Interviewer: A protein surface that mixes nonpolar side chains, charged groups and exposed backbone poses a chemical problem: a binder has to make up for the water it displaces from each. Our target is a GNAT family acetyltransferase from Actinomycetota, possibly one domain of the full protein.

The target sequence is: MRLVQLPAAVFTALAAGDLAAADELSPVPLTAYFAGPDWASVWRRRAAQLTTHPEDAGWITRVIWDPTRRAAVGRAGFHGAPDRDGMVEIGYAVGPVWRRQGYARAAFEQLLTRARAEPAVRTVRVTISPTNTASRALALPYGFVPVGEQEDDEDGLELVYEVAADDLRA

The starting minibinder is: MTFEEYVRRNAPDIRRRFLRRLAFFLRRGAAGRRIRREQARDALRLFAEDFYRQIRHDWEEALAQ

The two are predicted to dock like this:
């Protein structure tokens, strides 16, 4: 399983719901689910982000790609480069038909490995819906603790979990 | 091995992990996250629940050897 970086033009195409354009520009085949409504706001945000912050290109959302199955199964990445306090936030989602097959964990571990290796990263954050027990269970082995709550315009109330980068396990 | 026996045998490690995570939890709150008192109570409750679940998970893995 690999996290495949996308060119900026792919984010623009996915935000427009244009699978054909996105697929043509993408390094790996995409699915209709990628261009669908469930992730459209993420693609819009990433497309806009790269217009003003091109330095984020290597940090933000990638495709979770399974080369054995030749399947784009999800998305995972940081919301951006570390902020002035050294915080990075992980976002991920696995397509419905691919869930509970270890893809989220594998993507999460790759992102944590990178975060631990980056000197500028001091804190890793993930936000999780209170009802998403699978995501809570995923984060706990890596030392994440609940530090608060936030309101998300799209997702409502979310729990904020964090871990110090120095406390991440090898 | 029962969960109680597991906790007894691993108590120094469990205590160390708890205190390290608790210190981070407290420092993060003190480091200027704006949270209301009710949010702090909920976060503490979740902290305790999540830590307990992790220790039970570790015990279950030890049983599966």
């Amino acid at each position: 399983m690999r996290l495949v970086q996308l060119p900026a033009a792919v984010f623009t195409a996915l935000a427009a719901g244009d699978l054909a354009a996105a697929d043509e520009l993408s390094p790996v085949p995409l699915t209709a689910y990628f261009a669908g409504p469930d992730w459209a706001s993420v693609w819009r945000r990433r497309a806009a982000q790269l217009t003003t912050h091109p330095e984020d290109a290597g940090w933000i959302t990638r495709v979770i790609w399974d080369p054995t199955r030749r399947a784009a199964v999800g998305r995972a990445g940081f919301h951006g480069a570390p902020d002035r306090d050294g915080m990075v936030e992980i976002g991920y989602a696995v397509g419905p038909v691919w869930r509970r097959q270890g893809y989220a964990r594998a993507a999460f571990e790759q992102l944590l490995t990178r975060a631990r290796a980056e000197p500028a990263v001091r804190t890793v954050r993930v936000t999780i819906s209170p009802t998403n027990t699978a995501s809570r269970a995923l984060a706990l082995p890596y030392g994440f603790v609940p530090v608060g709550e936030q309101e998300d315009d799209e997702d409502g109330l979310e729990l904020v979990y964090e871990v110090a980068a120095d406390d991440l396990r090898a | 091995m029962t969960f109680e026996e597991y906790v007894r045998r691993n108590a120094p490690d469990i205590r160390r992990r708890f205190l390290r995570r608790l210190a981070f939890f407290l420092r993060r709150g003190a480091a200027g996250r704006r949270i209301r008192r009710e949010q702090a109570r909920d976060a503490l409750r979740l902290f305790a629940e999540d830590f307990y679940r992790q220790i039970r998970h570790d015990w279950e893995e030890a049983l599966a050897q």

How is each mutant judged?

Designer: Structures and outcomes alike are computed, with no laboratory measurement behind them. Each mutant is made from, and compared with, the best design so far, which we call the parent sequence.

Interviewer: What is the verdict on L46I, in the binder's second helix?

Designer: Detrimental, by prediction, so Leu46 stays. Isoleucine branches closer to the backbone and generally suits a helix less well. Neither the start nor this mutant can be placed reliably on the target, though, so contacts cannot explain the result.

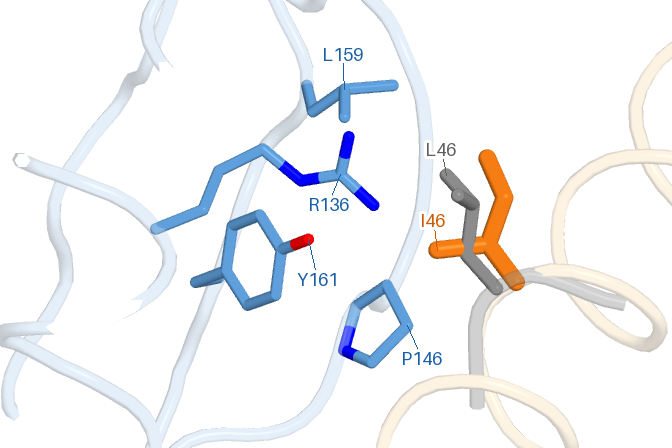
L46I is shown with the old side chain in gray, the new one in orange, and target Arg136, Pro146, Leu159 and Tyr161 in blue. Dashes in these pictures mark polar contacts in a single prediction; only those that persist from model to model count as bonds in the text.

Interviewer: In what direction, if any, would G32Q move binding?

Designer: Upward, in the prediction, and this mutant becomes the parent sequence. Glycine offers no side chain at this loop position, whereas Gln32 hydrogen-bonds to target Glu162. The binder now has a well-defined placement, perhaps because the longer residue helps anchor the loop.

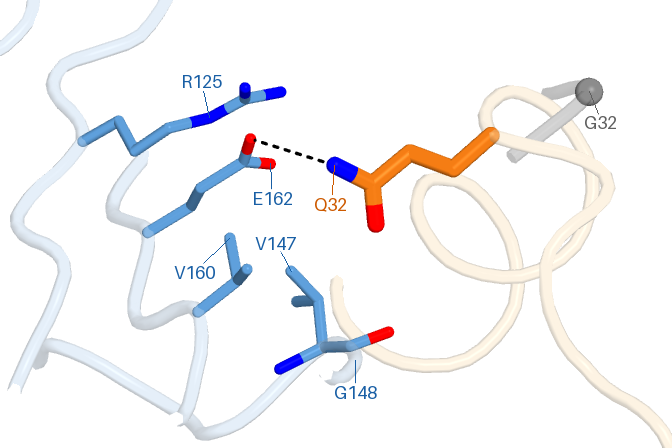
G32Q is shown with target Arg125, Val147, Val160 and Glu162.

Interviewer: Does L46Y together with F47I impair binding?

Designer: Yes, predicted binding is severely impaired, and neither change is kept. In the parent's second helix, Leu46 rests against target Pro146 and Leu159, and Phe47 against target Val145 and Pro146. The mutant has no dependable placement. Enlarging one side chain while shrinking its neighbor may spoil the fit, but their effects cannot be separated.

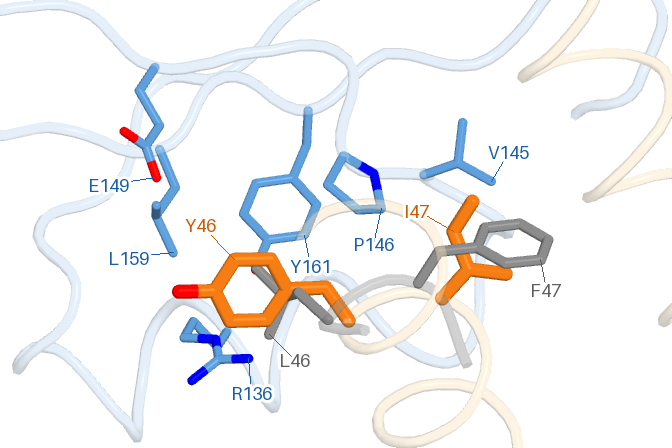
L46Y and F47I are shown with target Val145, Pro146, Leu159 and Tyr161.

Interviewer: And the verdict on F24I with F47Y?

Designer: Strongly detrimental, as modelled, so the parent sequence stands. Phe24, in the binder's first helix, lies across target Val145, Glu162, Val163 and Ala164. The mutant removes that ring and adds a hydroxyl to the ring at 47, which had nonpolar partners. Its position becomes uncertain, and either change could be responsible.

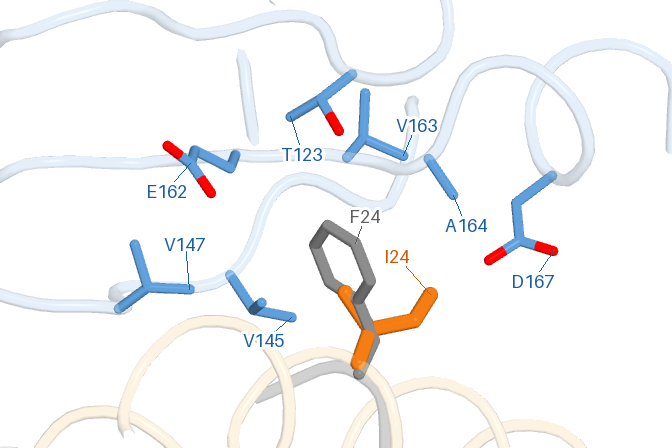
F24I is shown with the mutant laid onto the parent's pose, near target Val145, Glu162, Val163 and Ala164.

Interviewer: Which way, if at all, would L46H shift binding?

Designer: Downward, by prediction, and Leu46 is retained. No reliable complex emerges for the mutant. Histidine's polar ring is plausibly a poorer partner than leucine for target Pro146 and Leu159. Since isoleucine also fares worse, shape probably matters alongside nonpolar character.

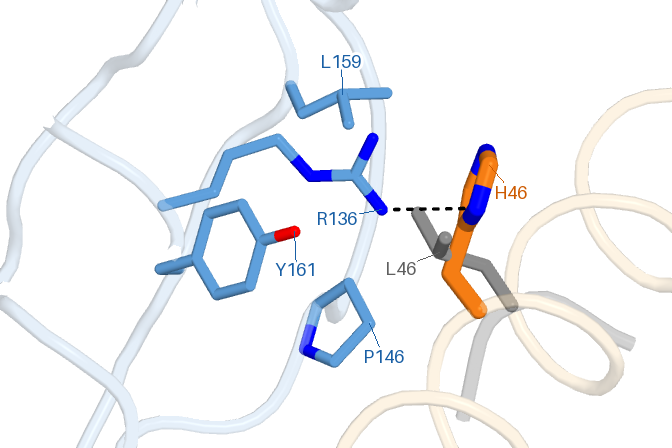
L46H is shown with target Arg136, Pro146, Leu159 and Tyr161.

Interviewer: Does F24Y weaken binding?

Designer: Yes, predicted binding falls sharply, so Phe24 stays. Tyrosine adds only a hydroxyl, yet the binder no longer settles into a clear position. One inference is that the surface around target Val145 and Ala164 has no room or suitable partner for that group.

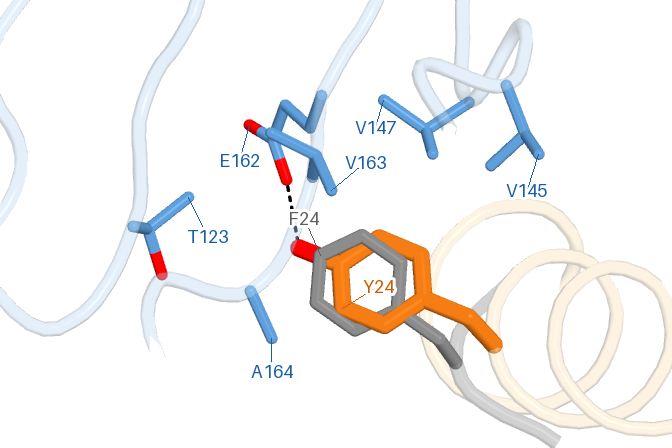
F24Y is shown with target Thr123, Val145, Glu162 and Ala164.

Interviewer: What is the call on R21K with F25Q?

Designer: Detrimental in the model, and both are dropped. In the parent's first helix, Arg21 lies against target Gly143 and Val145, while Phe25 meets target Pro146. The mutant cannot be placed with confidence. Lysine lacks arginine's flat guanidinium group and glutamine is more polar than phenylalanine, so either might loosen the packing.

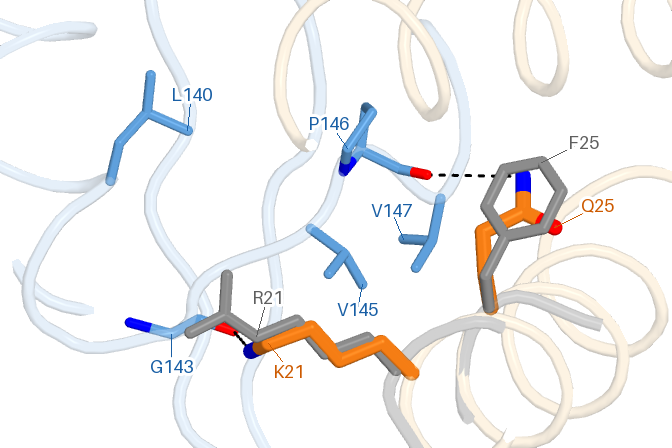
R21K and F25Q are shown with target Gly143, Val145, Pro146 and Val147.

Interviewer: Where, if anywhere, would R21K with R34H take binding?

Designer: Far downward, by prediction, leaving the parent sequence unchanged. Binder Arg34 sits in the loop without a lasting target contact, and the mutant's placement is unresolved. Lys21 now appears in two poorer mutants, which casts suspicion on it, but neither isolates it. His34 might also affect the loop's shape.

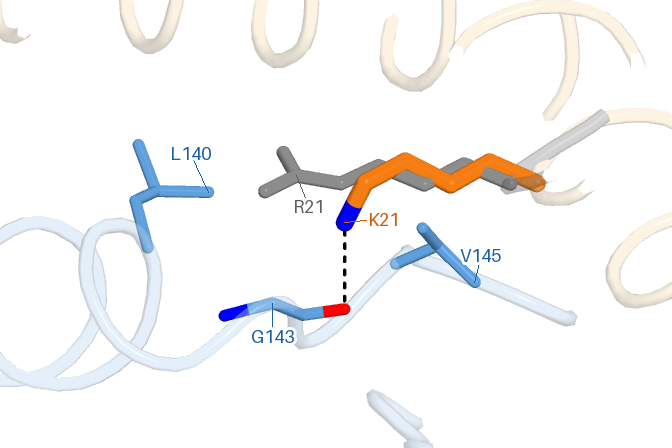
R21K is shown with target Leu140, Gly143 and Val145.

Interviewer: Does D42R with R53E impair binding?

Designer: No, it improves predicted binding, and both changes enter the parent sequence. The binder's second helix had Asp42 near target Glu149 and Arg53 near target Arg136, each facing its own kind of charge. Now Arg42 forms a salt bridge with Glu149, and Glu53 with Arg136. Turning repulsion into attraction is the likely benefit, though the share from each change is unknown.

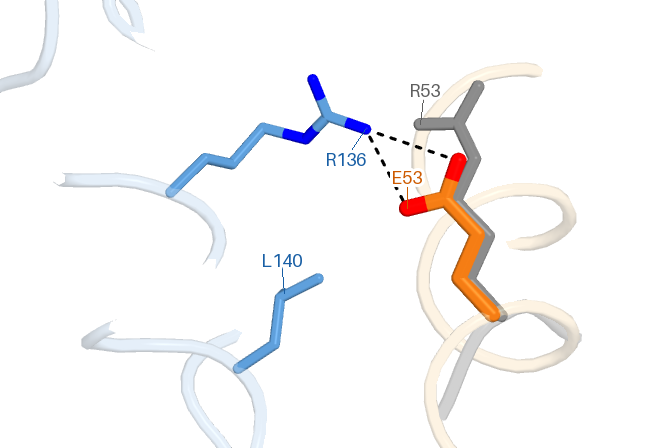
R53E is shown with target Arg136 and Leu140.

Interviewer: Your verdict on R33L?

Designer: Detrimental, as computed, so Arg33 remains. Neither arginine nor leucine keeps in touch with the target from this loop position, so the contacts leave the loss unexplained.

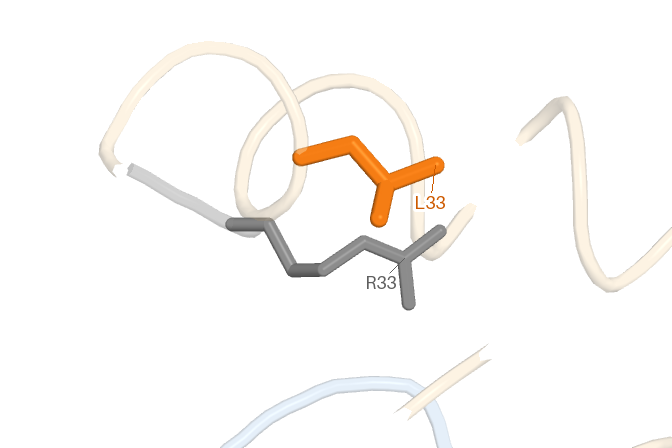
R33L is shown with the old binder laid onto the new pose and no target residue close enough to draw.

Interviewer: In what direction, if any, would R21L with D50F move binding?

Designer: Predicted binding stays about where it is, and the parent sequence is kept. Leu21 touches target Val145, as Arg21 does. In the second helix, Asp50 forms a salt bridge with target Arg136, hydrogen-bonds to Tyr161 and sits against Leu140 and Tyr161. Phe50 trades the polar bonds for broader packing over target Arg136, Ala139, Leu140, Phe144, Pro146 and Tyr161.

Elsewhere, binder Gln54 and His57 gain contact with target Leu140, Gln54 hydrogen-bonds to the backbone of target Phe144, and binder Phe47 loses target Pro146. The gains and losses may roughly cancel.

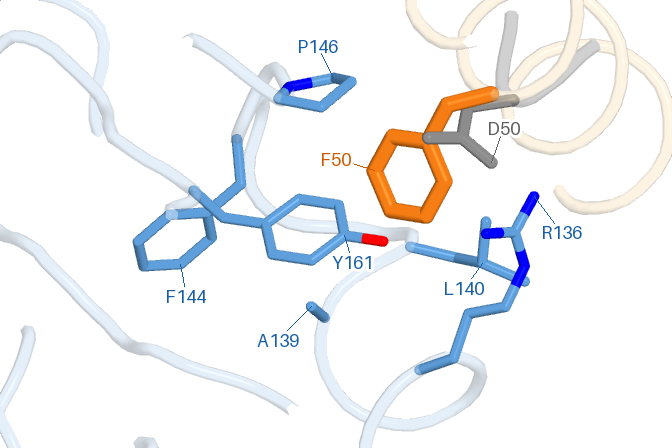
D50F is shown with target Arg136, Leu140, Phe144 and Tyr161.

Interviewer: Does F25L hurt binding?

Designer: No, modelled binding improves, and Leu25 is carried forward. Where Phe25 leans on target Pro146, leucine meets target Val147. The smaller, still nonpolar side chain may seat the first helix more comfortably on this strand.

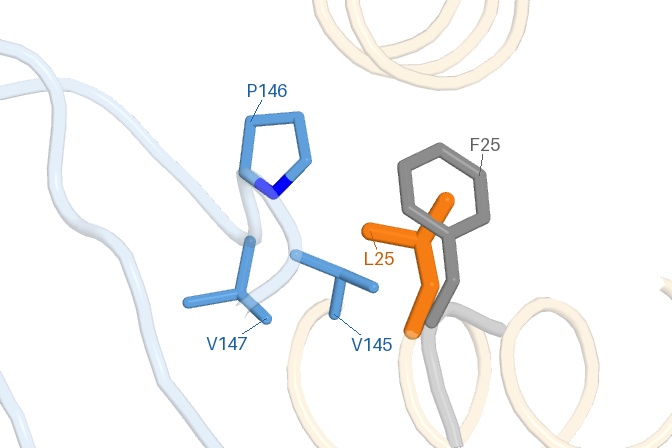
F25L is shown with target Val145, Pro146 and Val147.

Interviewer: What is the verdict on Q32G with Q39S?

Designer: Detrimental, by prediction, so neither is adopted. In the second helix, Gln39 only grazes target Glu149, while Ser39 nestles against it and hydrogen-bonds to its backbone. Gly32, however, gives up the hydrogen bond to target Glu162. Given the earlier G32Q result, losing the loop contact probably outweighs anything serine adds.

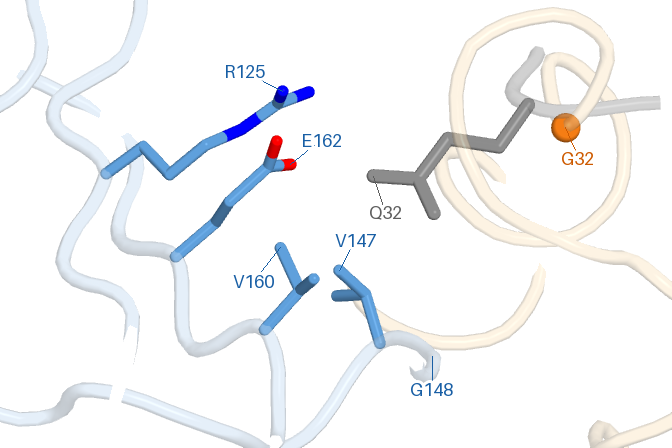
Q32G is shown with target Arg125, Val147, Val160 and Glu162.

Interviewer: Which way, if any, would R28D with D50M send binding?

Designer: Steeply downward in the prediction, and the parent sequence holds. Arg28, in the first helix, rests on target Val147 and forms a salt bridge with Glu162, despite the target's positive Arg125 nearby. Aspartate could repel Glu162, while Met50 cannot reproduce Asp50's salt bridge to target Arg136. With no trustworthy placement for the mutant, both explanations remain inferences.

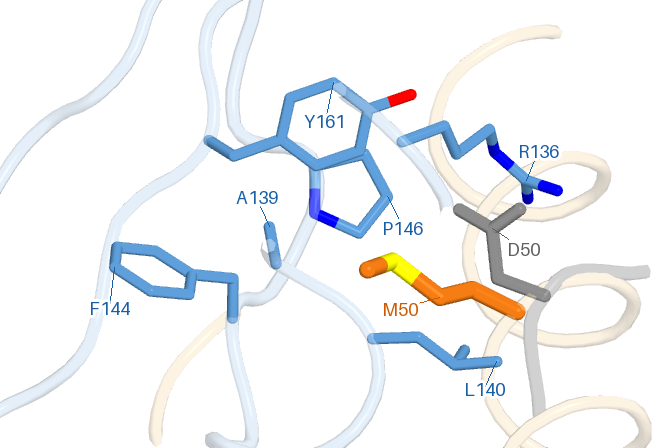
D50M is shown with target Arg136, Leu140, Phe144 and Tyr161.

Interviewer: Does F24M impair binding?

Designer: Yes, predicted binding is greatly impaired, so Phe24 stays. Methionine reaches the same target residues, Val145, Glu162, Val163 and Ala164, so the contacts alone do not explain the drop. Alongside the tyrosine and isoleucine mutants, it suggests a preference for a flat, rigid, wholly nonpolar ring.

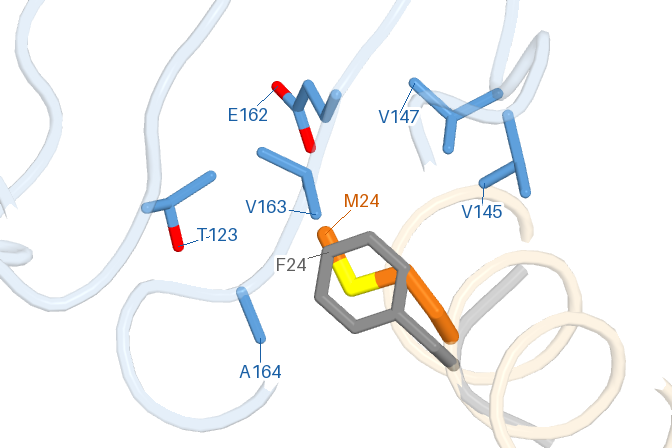
F24M is shown with target Val145, Glu162, Val163 and Ala164.

Interviewer: And the call on R21P?

Designer: Strongly detrimental, as modelled, and Arg21 is kept. Arginine lies against target Val145 in the parent, whereas the mutant has no clear position. Proline lacks the backbone hydrogen that helical bonding needs, so it may distort the first helix about a turn before binder Phe24.

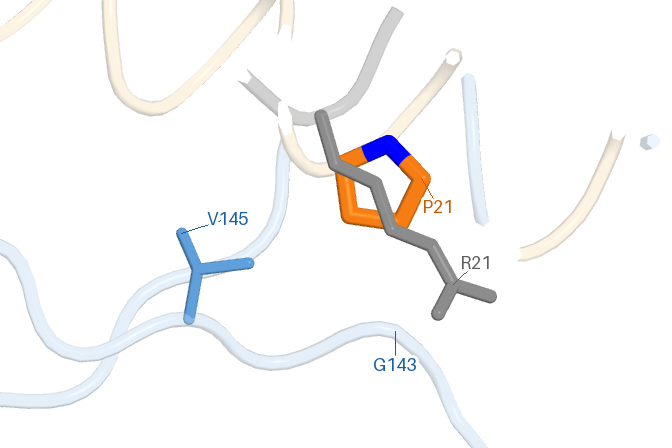
R21P is shown with target Gly143 and Val145.

Interviewer: How, if at all, would Q32R move binding?

Designer: It is expected to stay about level, so Gln32 remains. Arginine loses the hydrogen bond to target Glu162 and approaches the like-charged target Arg125, but gains packing against target Val147 and Val160. Having a side chain that reaches the target may matter more here than one particular bond.

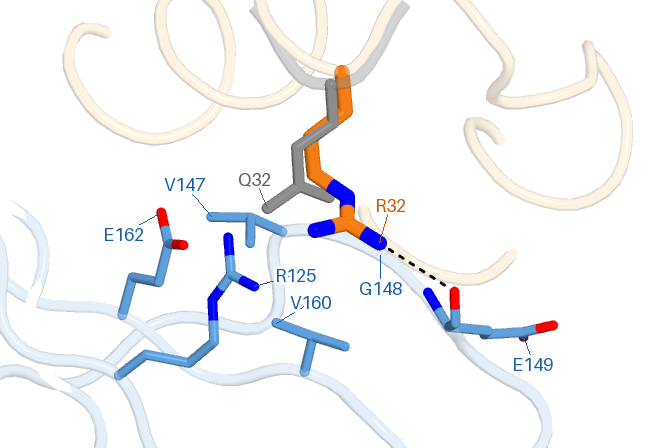
Q32R is shown with target Arg125, Val147, Val160 and Glu162.

Interviewer: Does G29L with Q54L weaken binding?

Designer: No, predicted binding improves greatly, and this mutant becomes the parent sequence. Position 29, in the first helix, only brushes target Val147 as either residue. In the second helix, Gln54 touches target Pro141, while Leu54 covers Leu140 as well. Binder Arg21 also gains contact with target Gly143 and a hydrogen bond to the backbone of Leu140, and binder Gln32 now hydrogen-bonds to the backbone of target Val147.

Leu54 may bury more nonpolar surface, and Leu29 may steady its helix, but neither can be credited alone.

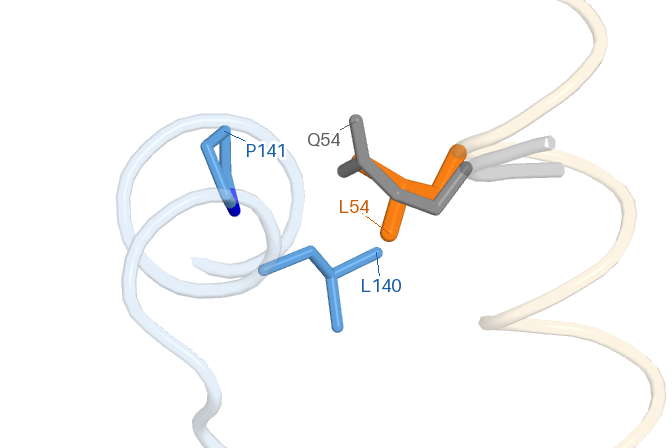
Q54L is shown with target Leu140 and Pro141.

Interviewer: Which design comes out best overall?

Designer: That last mutant, which carries F25L, G29L, G32Q, D42R, R53E and Q54L. It is predicted to bind far better than the start, with a confidently modelled interface.

Its sequence is: MTFEEYVRRNAPDIRRRFLRRLAFLLRRLAAQRRIRREQARRALRLFAEDFYELIRHDWEEALAQ

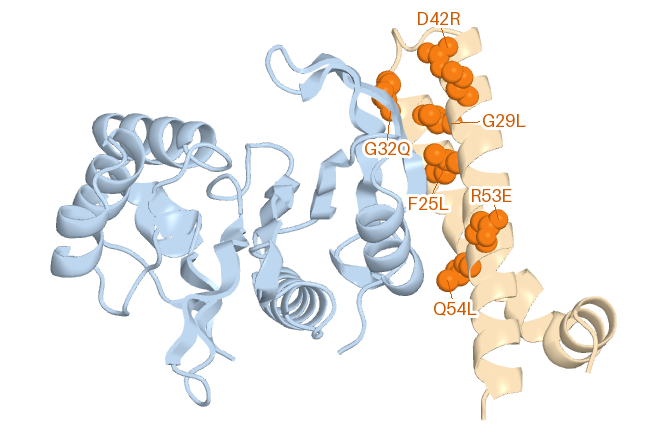
The final complex is shown with the target in pale blue, the binder in pale orange, and side chains that differ from the start as orange spheres.

Interviewer: What does this target want from a binder?

Designer: The predictions favor well-fitted nonpolar side chains along the target strand from Val145 to Val147: phenylalanine at binder positions 24 and 47, and leucine at 25 and 46. Binder Leu54 extends that cover to target Leu140 and Pro141. The evidence is most direct at 24, 25 and 46, where single changes isolate the effects.

Around that core, they favor complementary charges, with binder Arg28 facing target Glu162, Arg42 facing target Glu149, and Asp50 and Glu53 toward target Arg136, although only Asp50 shows that salt bridge in the final model. Binder Arg21 and Gln32 supply the reach to hydrogen-bond to target backbone. There is some latitude, since arginine at 32 is tolerated, as is Leu21 paired with Phe50.

The predictions argue against replacing Phe24 or Leu46 even with similar residues, putting proline at 21 or glycine at 32, and restoring the pair of like charges at 42 and 53. They also disfavor leucine at 33, a reminder that a residue with no lasting target contact is not necessarily free to change.